Minibinder design against a Leptotrombidium deliense ribonuclease-like protein

A histidine set in a β-strand, with further histidines and a glutamate on a nearby helix, marks the site addressed here on the extracellular ribonuclease LE-like protein of Leptotrombidium deliense. The binder is a helical miniprotein of 75 residues. Every structure below is computed, and every judgement of binding is drawn from those models without any measurement.

Target sequence, possibly a single domain: MSFIKSVLFVVLLNLIYTESIPCNQQSLKRKYDFLLLAIQWTPGLCYASAKCGKYKEEFSIHGLWPENVKKDDHVEFCCEENLNLASLQPTTFKRHESRFAQWSASHMNNTEFWTHEWKKHGTCASSTPQLNGQQKYFSTALQLFKNLQLQRIFSDAKIAAGQLGSNSEYNLDIVKQVIKSKIGKKVQFVCRIEDSISKTPFLSEIYVCYDAKTMNVIDCPDYDKCRGRKAHFLKAQ

Starting binder: MRRALSDRSSRYLLDFVARRGGRRPARVLRRALRRSRRRGRAIRRRDVRRVRRALRAAGRYTAMIEFYLHEFLRR

The two are predicted to dock like this:
């Protein structure tokens, strides 16, 4: 076999081998320590921004992320697979959109958003049986979010969104303890920092963490994206 | 999270910032990601501030771009 034919044969074998391995089988081999449910507070994310569309004053799902505690192991883009909206049975995409309303982005097209979350994170999650495949991945994340009753926890504790310069500031340790008293585990906060508007950062996300084997809540690893002890819990503008 | 982006994530974010933010902000980001990779550590906050400044100067700083910067960089 000539050198050129030998190189072509090896290249073709690698192409065939790669294309014959299903994405979920590649994903089954991916290891991770825990799952991180990222929940966004859109008013904090979108404040002073020109390009958020119309949004509701509510929590919504950013994503569900397989994660490792070790810093040098990225769990992302584990195989190449586009989102197949038809596989989200049993109805058309528009009806599925209403089922996934709490998986929404105010700043981009929802299909683009769901495709990104699947490609970057969902393709890595199949070793957790409840997350094996697109339908299970999105519906399980929605169920985890709904089971938290996060909006109810806030309203029962009288933690209401407020207006900047009036009643929007909250002590994050108190908010974290309120959530912990209901779900039993420590959450983490993410803030957007806009010093030109306020030295107090804006609460934009809440992280809730789950054991990948049992799907029970666990303490989130330490993660400090809110400078200081206070944040704005901001009303929709 | 205090680690450098993977090559896949770096290419994704650079392509996104080039398309939505323009060539100059993308060039600023590319330099910052190269520094982060050489250090083996997450991009510096001051480098992300330079990217945001370039986006603002280009009139292209939006919540969508900030969402992607946060989603990838956590800074």
């Amino acid at each position: 076999m000539s050198f050129i034919k030998s190189v072509l044969f090896v290249v073709l074998l690698n192409l065939i081998y790669t294309e014959s391995i299903p994405c979920n089988q590649q994903s089954l081999k991916r290891k991770y320590d825990f799952l991180l449910l990222a929940i966004q507070w859109t008013p904090g994310l979108c404040y002073a921004s020109a390009k958020c569309g119309k949004y509701k004053e509510e929590f919504s799902i950013h994503g569900l992320w397989p994660e490792n505690v070790k810093k040098d192991d990225h769990v992302e883009f584990c195989c190449e697979e586009n989102l197949n909206l038809a596989s989200l049975q049993p109805t058309t995409f528009k009806r599925h959109e209403s089922r996934f309303a709490q998986w929404s982005a105010s700043h981009m097209n929802n299909t683009e958003f769901w495709t990104h979350e699947w490609k970057k994170h969902g393709t890595c999650a199949s070793s957790t049986p409840q997350l094996n495949g697109q339908q299970k991945y999105f519906s399980t994340a929605l169920q985890l979010f709904k089971n938290l009753q996060l909006q109810r926890i806030f309203s029962d504790a009288k933690i209401a969104a407020g207006q900047l310069g009036s009643n929007s500031e909250y002590n994050l340790d108190i908010v974290k303890q309120v959530i912990k008293s209901k779900i039993g585990k420590k959450v983490q906060f993410v803030c957007r920092i806009e010093d030109s508007i306020s030295k107090t950062p804006f609460l934009s996300e809440i992280y809730v963490c789950y054991d990948a084997k049992t799907m029970n809540v666990i303490d989130c690893p330490d993660y400090d994206k809110c400078r200081g002890r206070k944040a704005h819990f901001l009303k929709a503008q | 999270m205090r680690r450098a982006l993977s090559d896949r994530s770096s290419r994704y974010l650079l392509d996104f910032v080039a398309r939505r933010g323009g060539r100059r902000p993308a060039r600023v980001l590319r330099r910052a990601l190269r520094r982060s990779r050489r250090r083996g550590r997450a991009i510096r906050r001051r480098d992300v501030r330079r990217v945001r400044r370039a986006l603002r100067a280009a009139g292209r700083y939006t919540a969508m771009i900030e969402f992607y910067l946060h989603e990838f960089l956590r800074r």

In the starting model, the binder's N-terminal loop and helix 1 lie along the target's stretch from K71 to E80, while helix 4 faces the target's H62, H116 and H121. Each variant is made from the reference, the best design so far, and compared with it. Substitutions always refer to the binder.

Relative to the reference, H70Y makes the design a far poorer predicted binder. Position 70, on helix 4, rests against the target's V190 as either histidine or tyrosine, so the contacts do not explain the drop. The larger ring may be hard to accommodate there.

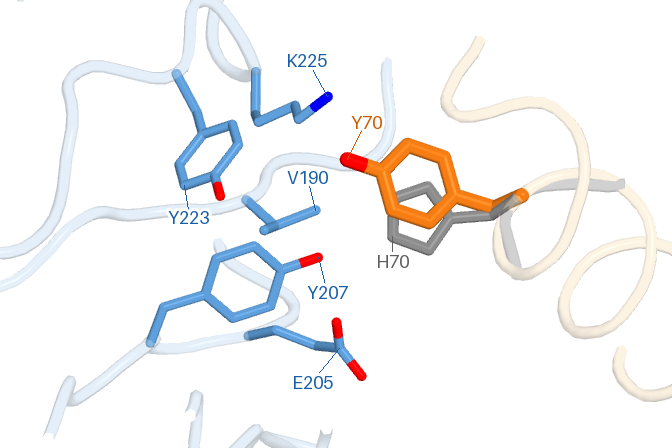
H70Y near target V190, Y207 and K225, with the old side chain gray, the new one orange and target residues blue. Here and below, any dashes link polar atoms that lie close in one sampled model; a bond that most other predictions lack is treated as absent in the text.

What R19K+Y61H produces in the prediction is much weaker binding. Binder R19, on helix 1, has no lasting contact with the target, and Y61, in the loop before helix 4, only grazes the target's R192. The variant cannot be placed reliably, and these slender contacts do not reveal which substitution matters.

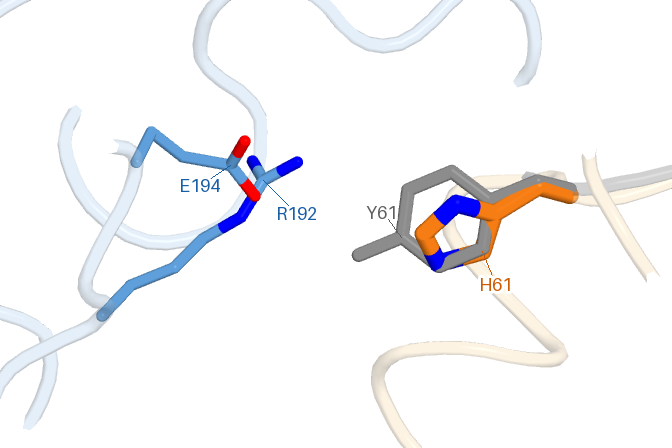
Y61H near target R192 and E194, with the variant laid onto the earlier design's pose.

One would expect the H70R variant to bind far more weakly than the reference. Histidine leans on the target's V190, whereas with arginine the model finds no dependable arrangement. A long, positive side chain may be unwelcome near the target's K225, and since tyrosine also fares badly, limited room is a plausible common cause.

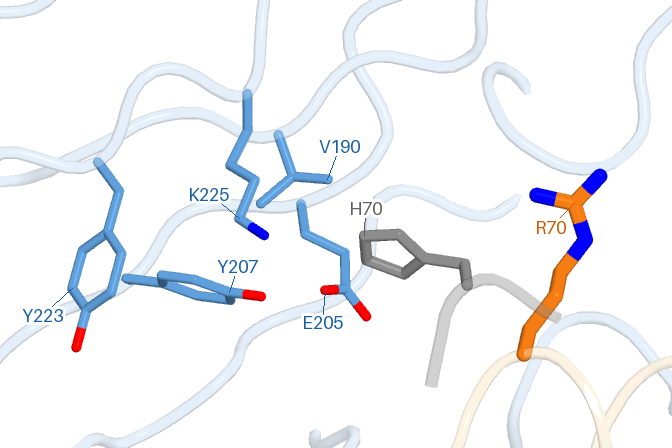
H70R near target V190, E205, Y207 and K225.

A4L+R74K yields a much poorer binder in the model. In the N-terminal loop, position 4 keeps its hydrogen bond to the target's H74, as suits a bond made by the backbone. At the other end, K74 still touches the target's W65 but lacks arginine's salt bridge to E67 and backbone bond to K225. Binder A63 and E71 gain contacts, while Y12 loses its hydrogen bond to the target's H116 and H70 leaves V190. Lysine's shorter reach may contribute, though neither substitution is tested alone.

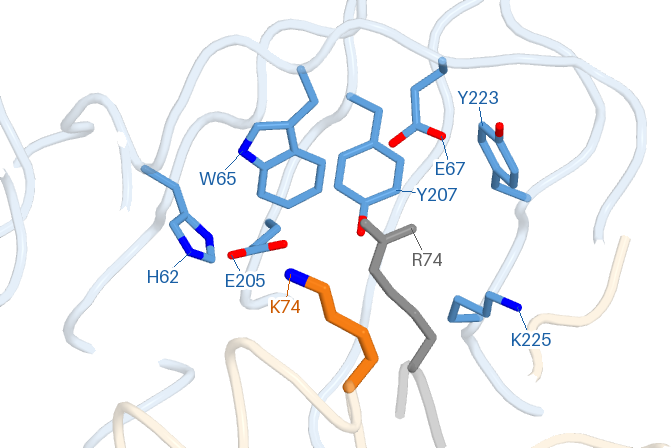
R74K near target W65, E67 and K225.

The computed result of S9A is far weaker binding. This serine on helix 1 hydrogen-bonds to the target's E76, and alanine, lacking the hydroxyl, merely touches F77. Binder Y12 also comes away from the target's H116, and H70 from V190. The small polar side chain probably helps hold helix 1 in register.

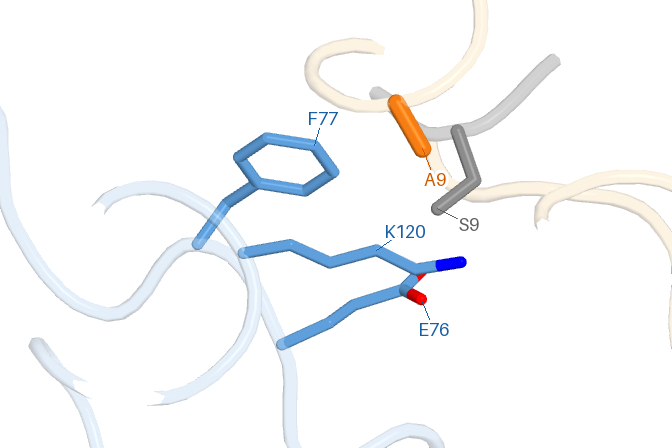
S9A near target E76, F77 and K120.

The R3H+Y68A variant is expected to bind much more weakly than the reference. Histidine at loop position 3 preserves arginine's contacts with the target's K71 and D72. On helix 4, Y68 lies against the target's M108 and H116, whereas alanine makes no consistent contact, and binder Y12 again loses its hydrogen bond to H116. Removing the aromatic ring is the likelier cause, although the pair cannot be separated.

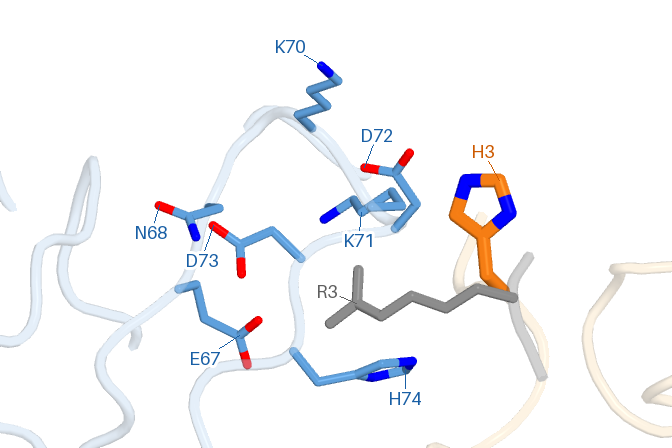
R3H near target K71, D72 and H74.

Compared with the reference, S9R+Y61R gives a far poorer predicted binder. It replaces the serine that bonds to the target's E76 and the tyrosine that brushes R192, and no trustworthy complex emerges. Arginine could in principle pair with E76 but may be too long for serine's place, and R61 would bring positive charge toward the target's R192. Either could be responsible.

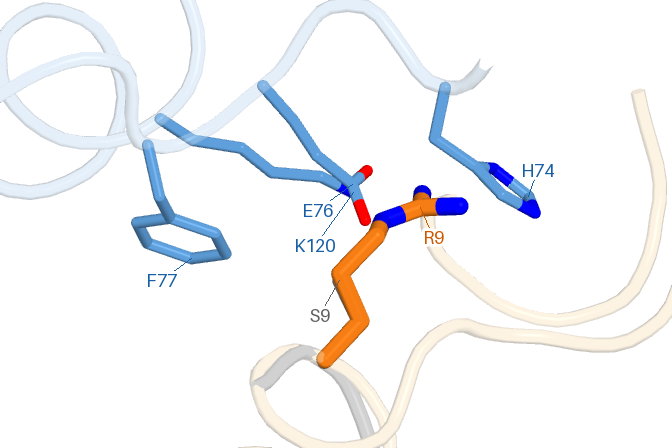
S9R near target E76 and F77, with the variant laid onto the earlier design's pose.

What F67N produces is tighter predicted binding. The phenylalanine on helix 4 sits against the target's L45, H62 and H107. Asparagine stays against H62, touches W103 and forms hydrogen bonds to Q40 and H62. Elsewhere, binder G59 gains a backbone bond to the target's K51, E66 meets R192, and E71 bonds to H62. This pocket is lined partly with polar groups, which a small amide can presumably satisfy where a phenyl ring cannot. The variant becomes the reference.

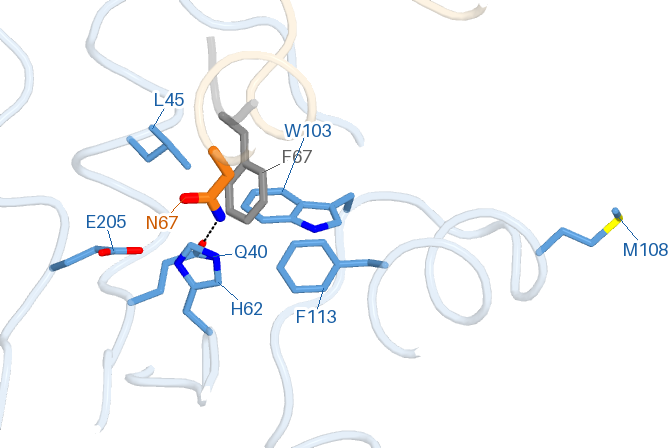
F67N near target Q40, L45, H62 and W103.

One would expect R20H+E71M to bind far more weakly than this reference. Binder R20, on helix 1, forms a salt bridge with the target's E112. E71, on helix 4, hydrogen-bonds to the target's H62, H116 and H121 and pairs with K120. The substitutions remove the full charge behind each interaction, and the modelled complex becomes unreliable.

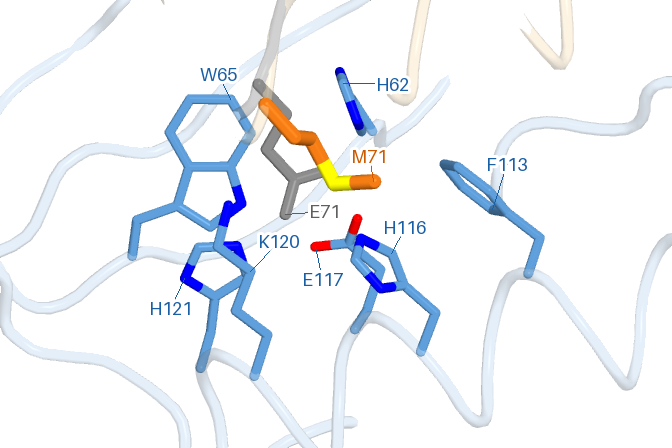
E71M near target H62, H116, K120 and H121, with the variant laid onto the earlier design's pose.

E71L on its own makes the design a much poorer predicted binder. Again no convincing pose is found, this time with binder R20 intact. Leucine, like methionine, can neither accept strong hydrogen bonds from the target's histidines nor balance its K120. Those interactions appear to outweigh any repulsion between the glutamate and the target's nearby E117.

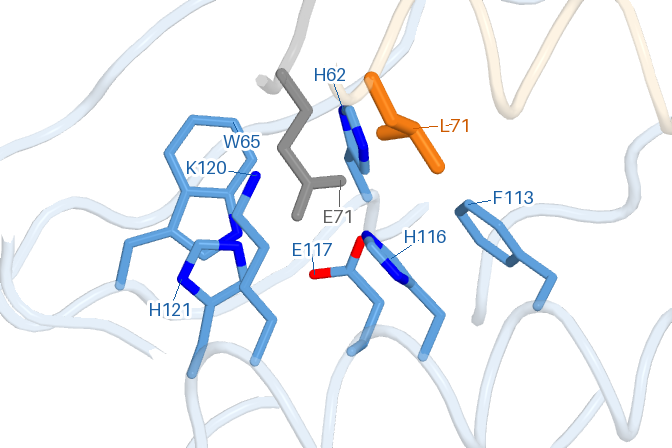
E71L near target H62, H116, E117, K120 and H121.

With F16H+R52W, the prediction is far weaker binding. Binder F16, on helix 1, only skims the target's E112, and R52, on helix 3, has no regular partner on the target. The variant's placement is uncertain, which these contacts do not explain. A disturbance of the binder's own fold is possible but unproven.

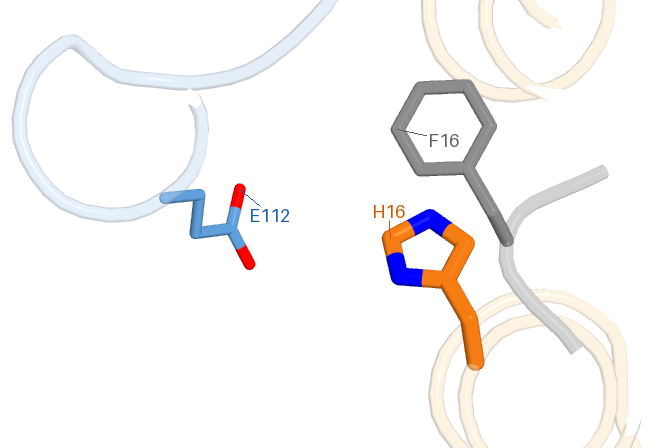
F16H near target E112.

The M64L+N67Y variant is expected to bind much more weakly than the reference. On helix 4, position 64 trades the target's W103 and E112 for S106 and M108. Y67 retains the hydrogen bonds to the target's Q40 and H62, adds another to E205 and touches more of the pocket, including L45 and F113, but binder G59 loses its backbone bond to K51. Richer contacts thus need not mean a better design. The ring may prop the binder out of position, although M64L could equally be at fault.

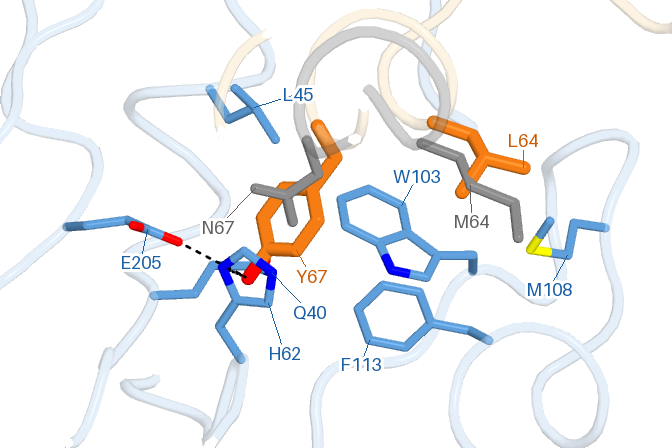
M64L+N67Y near target Q40, H62, W103, M108 and E205.

Relative to the reference, S6K leaves the design a roughly equivalent predicted binder. Serine in the N-terminal loop hydrogen-bonds to the target's E76, while lysine finds no stable partner. Binder N67 gains the target's F113 and R74 gains Y207 and Y223, as R3 leaves D72 and F72 leaves H116 and K120. The bond from position 6 seems dispensable, or else the gains offset its loss. The substitution is not carried forward.

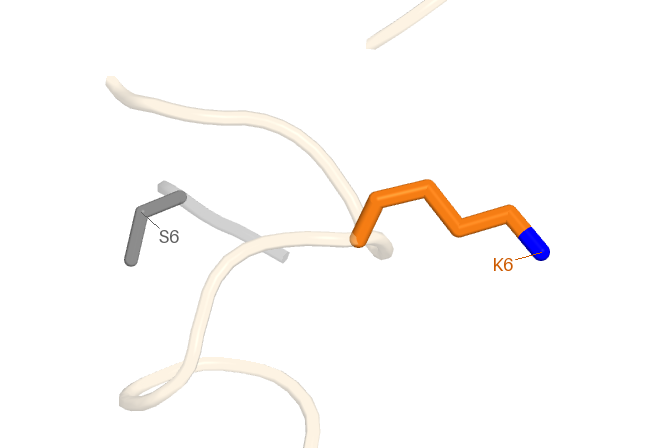
S6K, with the old binder laid onto the new pose and no target residue near enough to be drawn.

What F72W produces in the model is weaker binding. Phenylalanine near the end of helix 4 lies against the target's H116 and K120, and tryptophan keeps both while also reaching F77. Binder R45, however, comes close to the target's like-charged K225. The larger ring may shift the binder unfavorably, though the contacts offer only a hint.

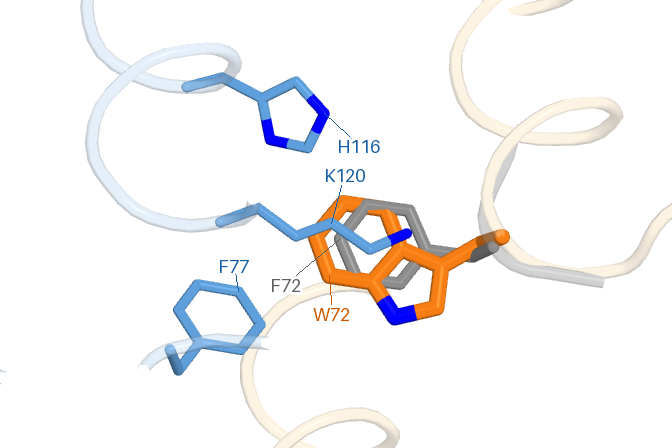
F72W near target F77, H116 and K120.

One would expect the R19K+H70Q variant to bind more tightly than the reference. By this stage binder R19 has a salt bridge to the target's E112, which lysine gives up. H70 touches the target's V190 and K225 and hydrogen-bonds to Y207, whereas glutamine keeps only V190. Binder R45 also approaches K225, so the contacts do not account for the gain. A slim, neutral side chain may fit position 70 better than tyrosine or arginine does, but neither substitution can be credited alone. Both pass into the new reference.

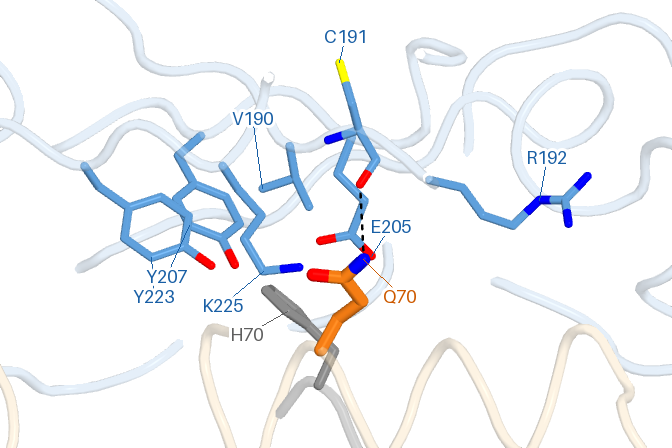
H70Q near target V190, Y207 and K225.

Against that reference, R56H+F72H makes the design a far poorer predicted binder. R56, on helix 3, hydrogen-bonds to the target's S49 and forms a salt bridge with E194, while histidine only brushes A48 and R192. H72 hydrogen-bonds to the target's K120 but gives up phenylalanine's packing against that residue and H116. Binder Y61 rearranges and R75 gains a salt bridge to the target's E67, while G59 loses its bond to K51. Either the lost charge pair or the lost nonpolar contact could explain the decline.

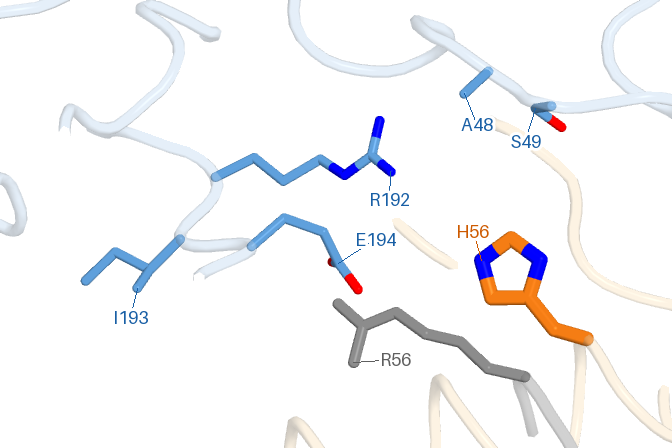
R56H near target A48, S49, R192 and E194.

The best design overall carries R19K+F67N+H70Q. It is predicted to bind far better than the starting design, and its interface is modelled with confidence.

Final binder: MRRALSDRSSRYLLDFVAKRGGRRPARVLRRALRRSRRRGRAIRRRDVRRVRRALRAAGRYTAMIENYLQEFLRR

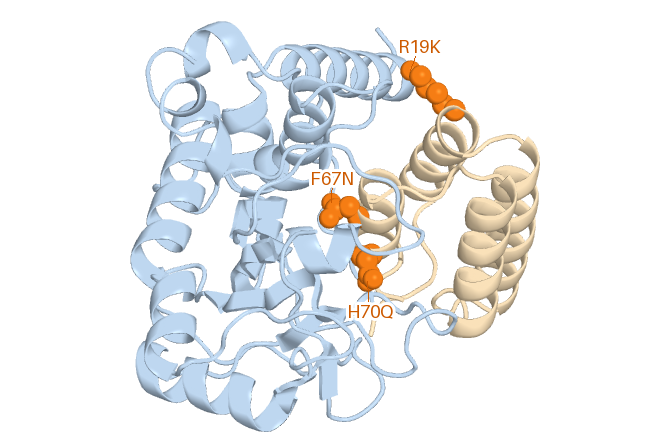
The whole final complex, with the target pale blue, the binder pale orange and side chains that differ from the start as orange spheres.

The predictions favor a binder whose helix 4 brings polar side chains to the target's histidines. The clearest preferences are glutamate at 71, engaging the target's H62, H116, H121 and K120, and a small amide at 67, bonding in the final model to Q40, H62 and E205. Serine at 9 suits the target's E76, and phenylalanine at 72 suits H116 and K120. Evidence from paired substitutions more tentatively supports glutamine at 70 beside the target's V190, tyrosine at 68 against H116, and arginines at 56 and 74 for E194 and E67. Position 6 tolerates lysine.

The models disfavor nonpolar residues at 71, loss of the hydroxyl at 9, tyrosine or arginine at 70, and tryptophan at 72. At 67, asparagine is preferred to phenylalanine, and added bulk for the sake of extra contacts finds no support.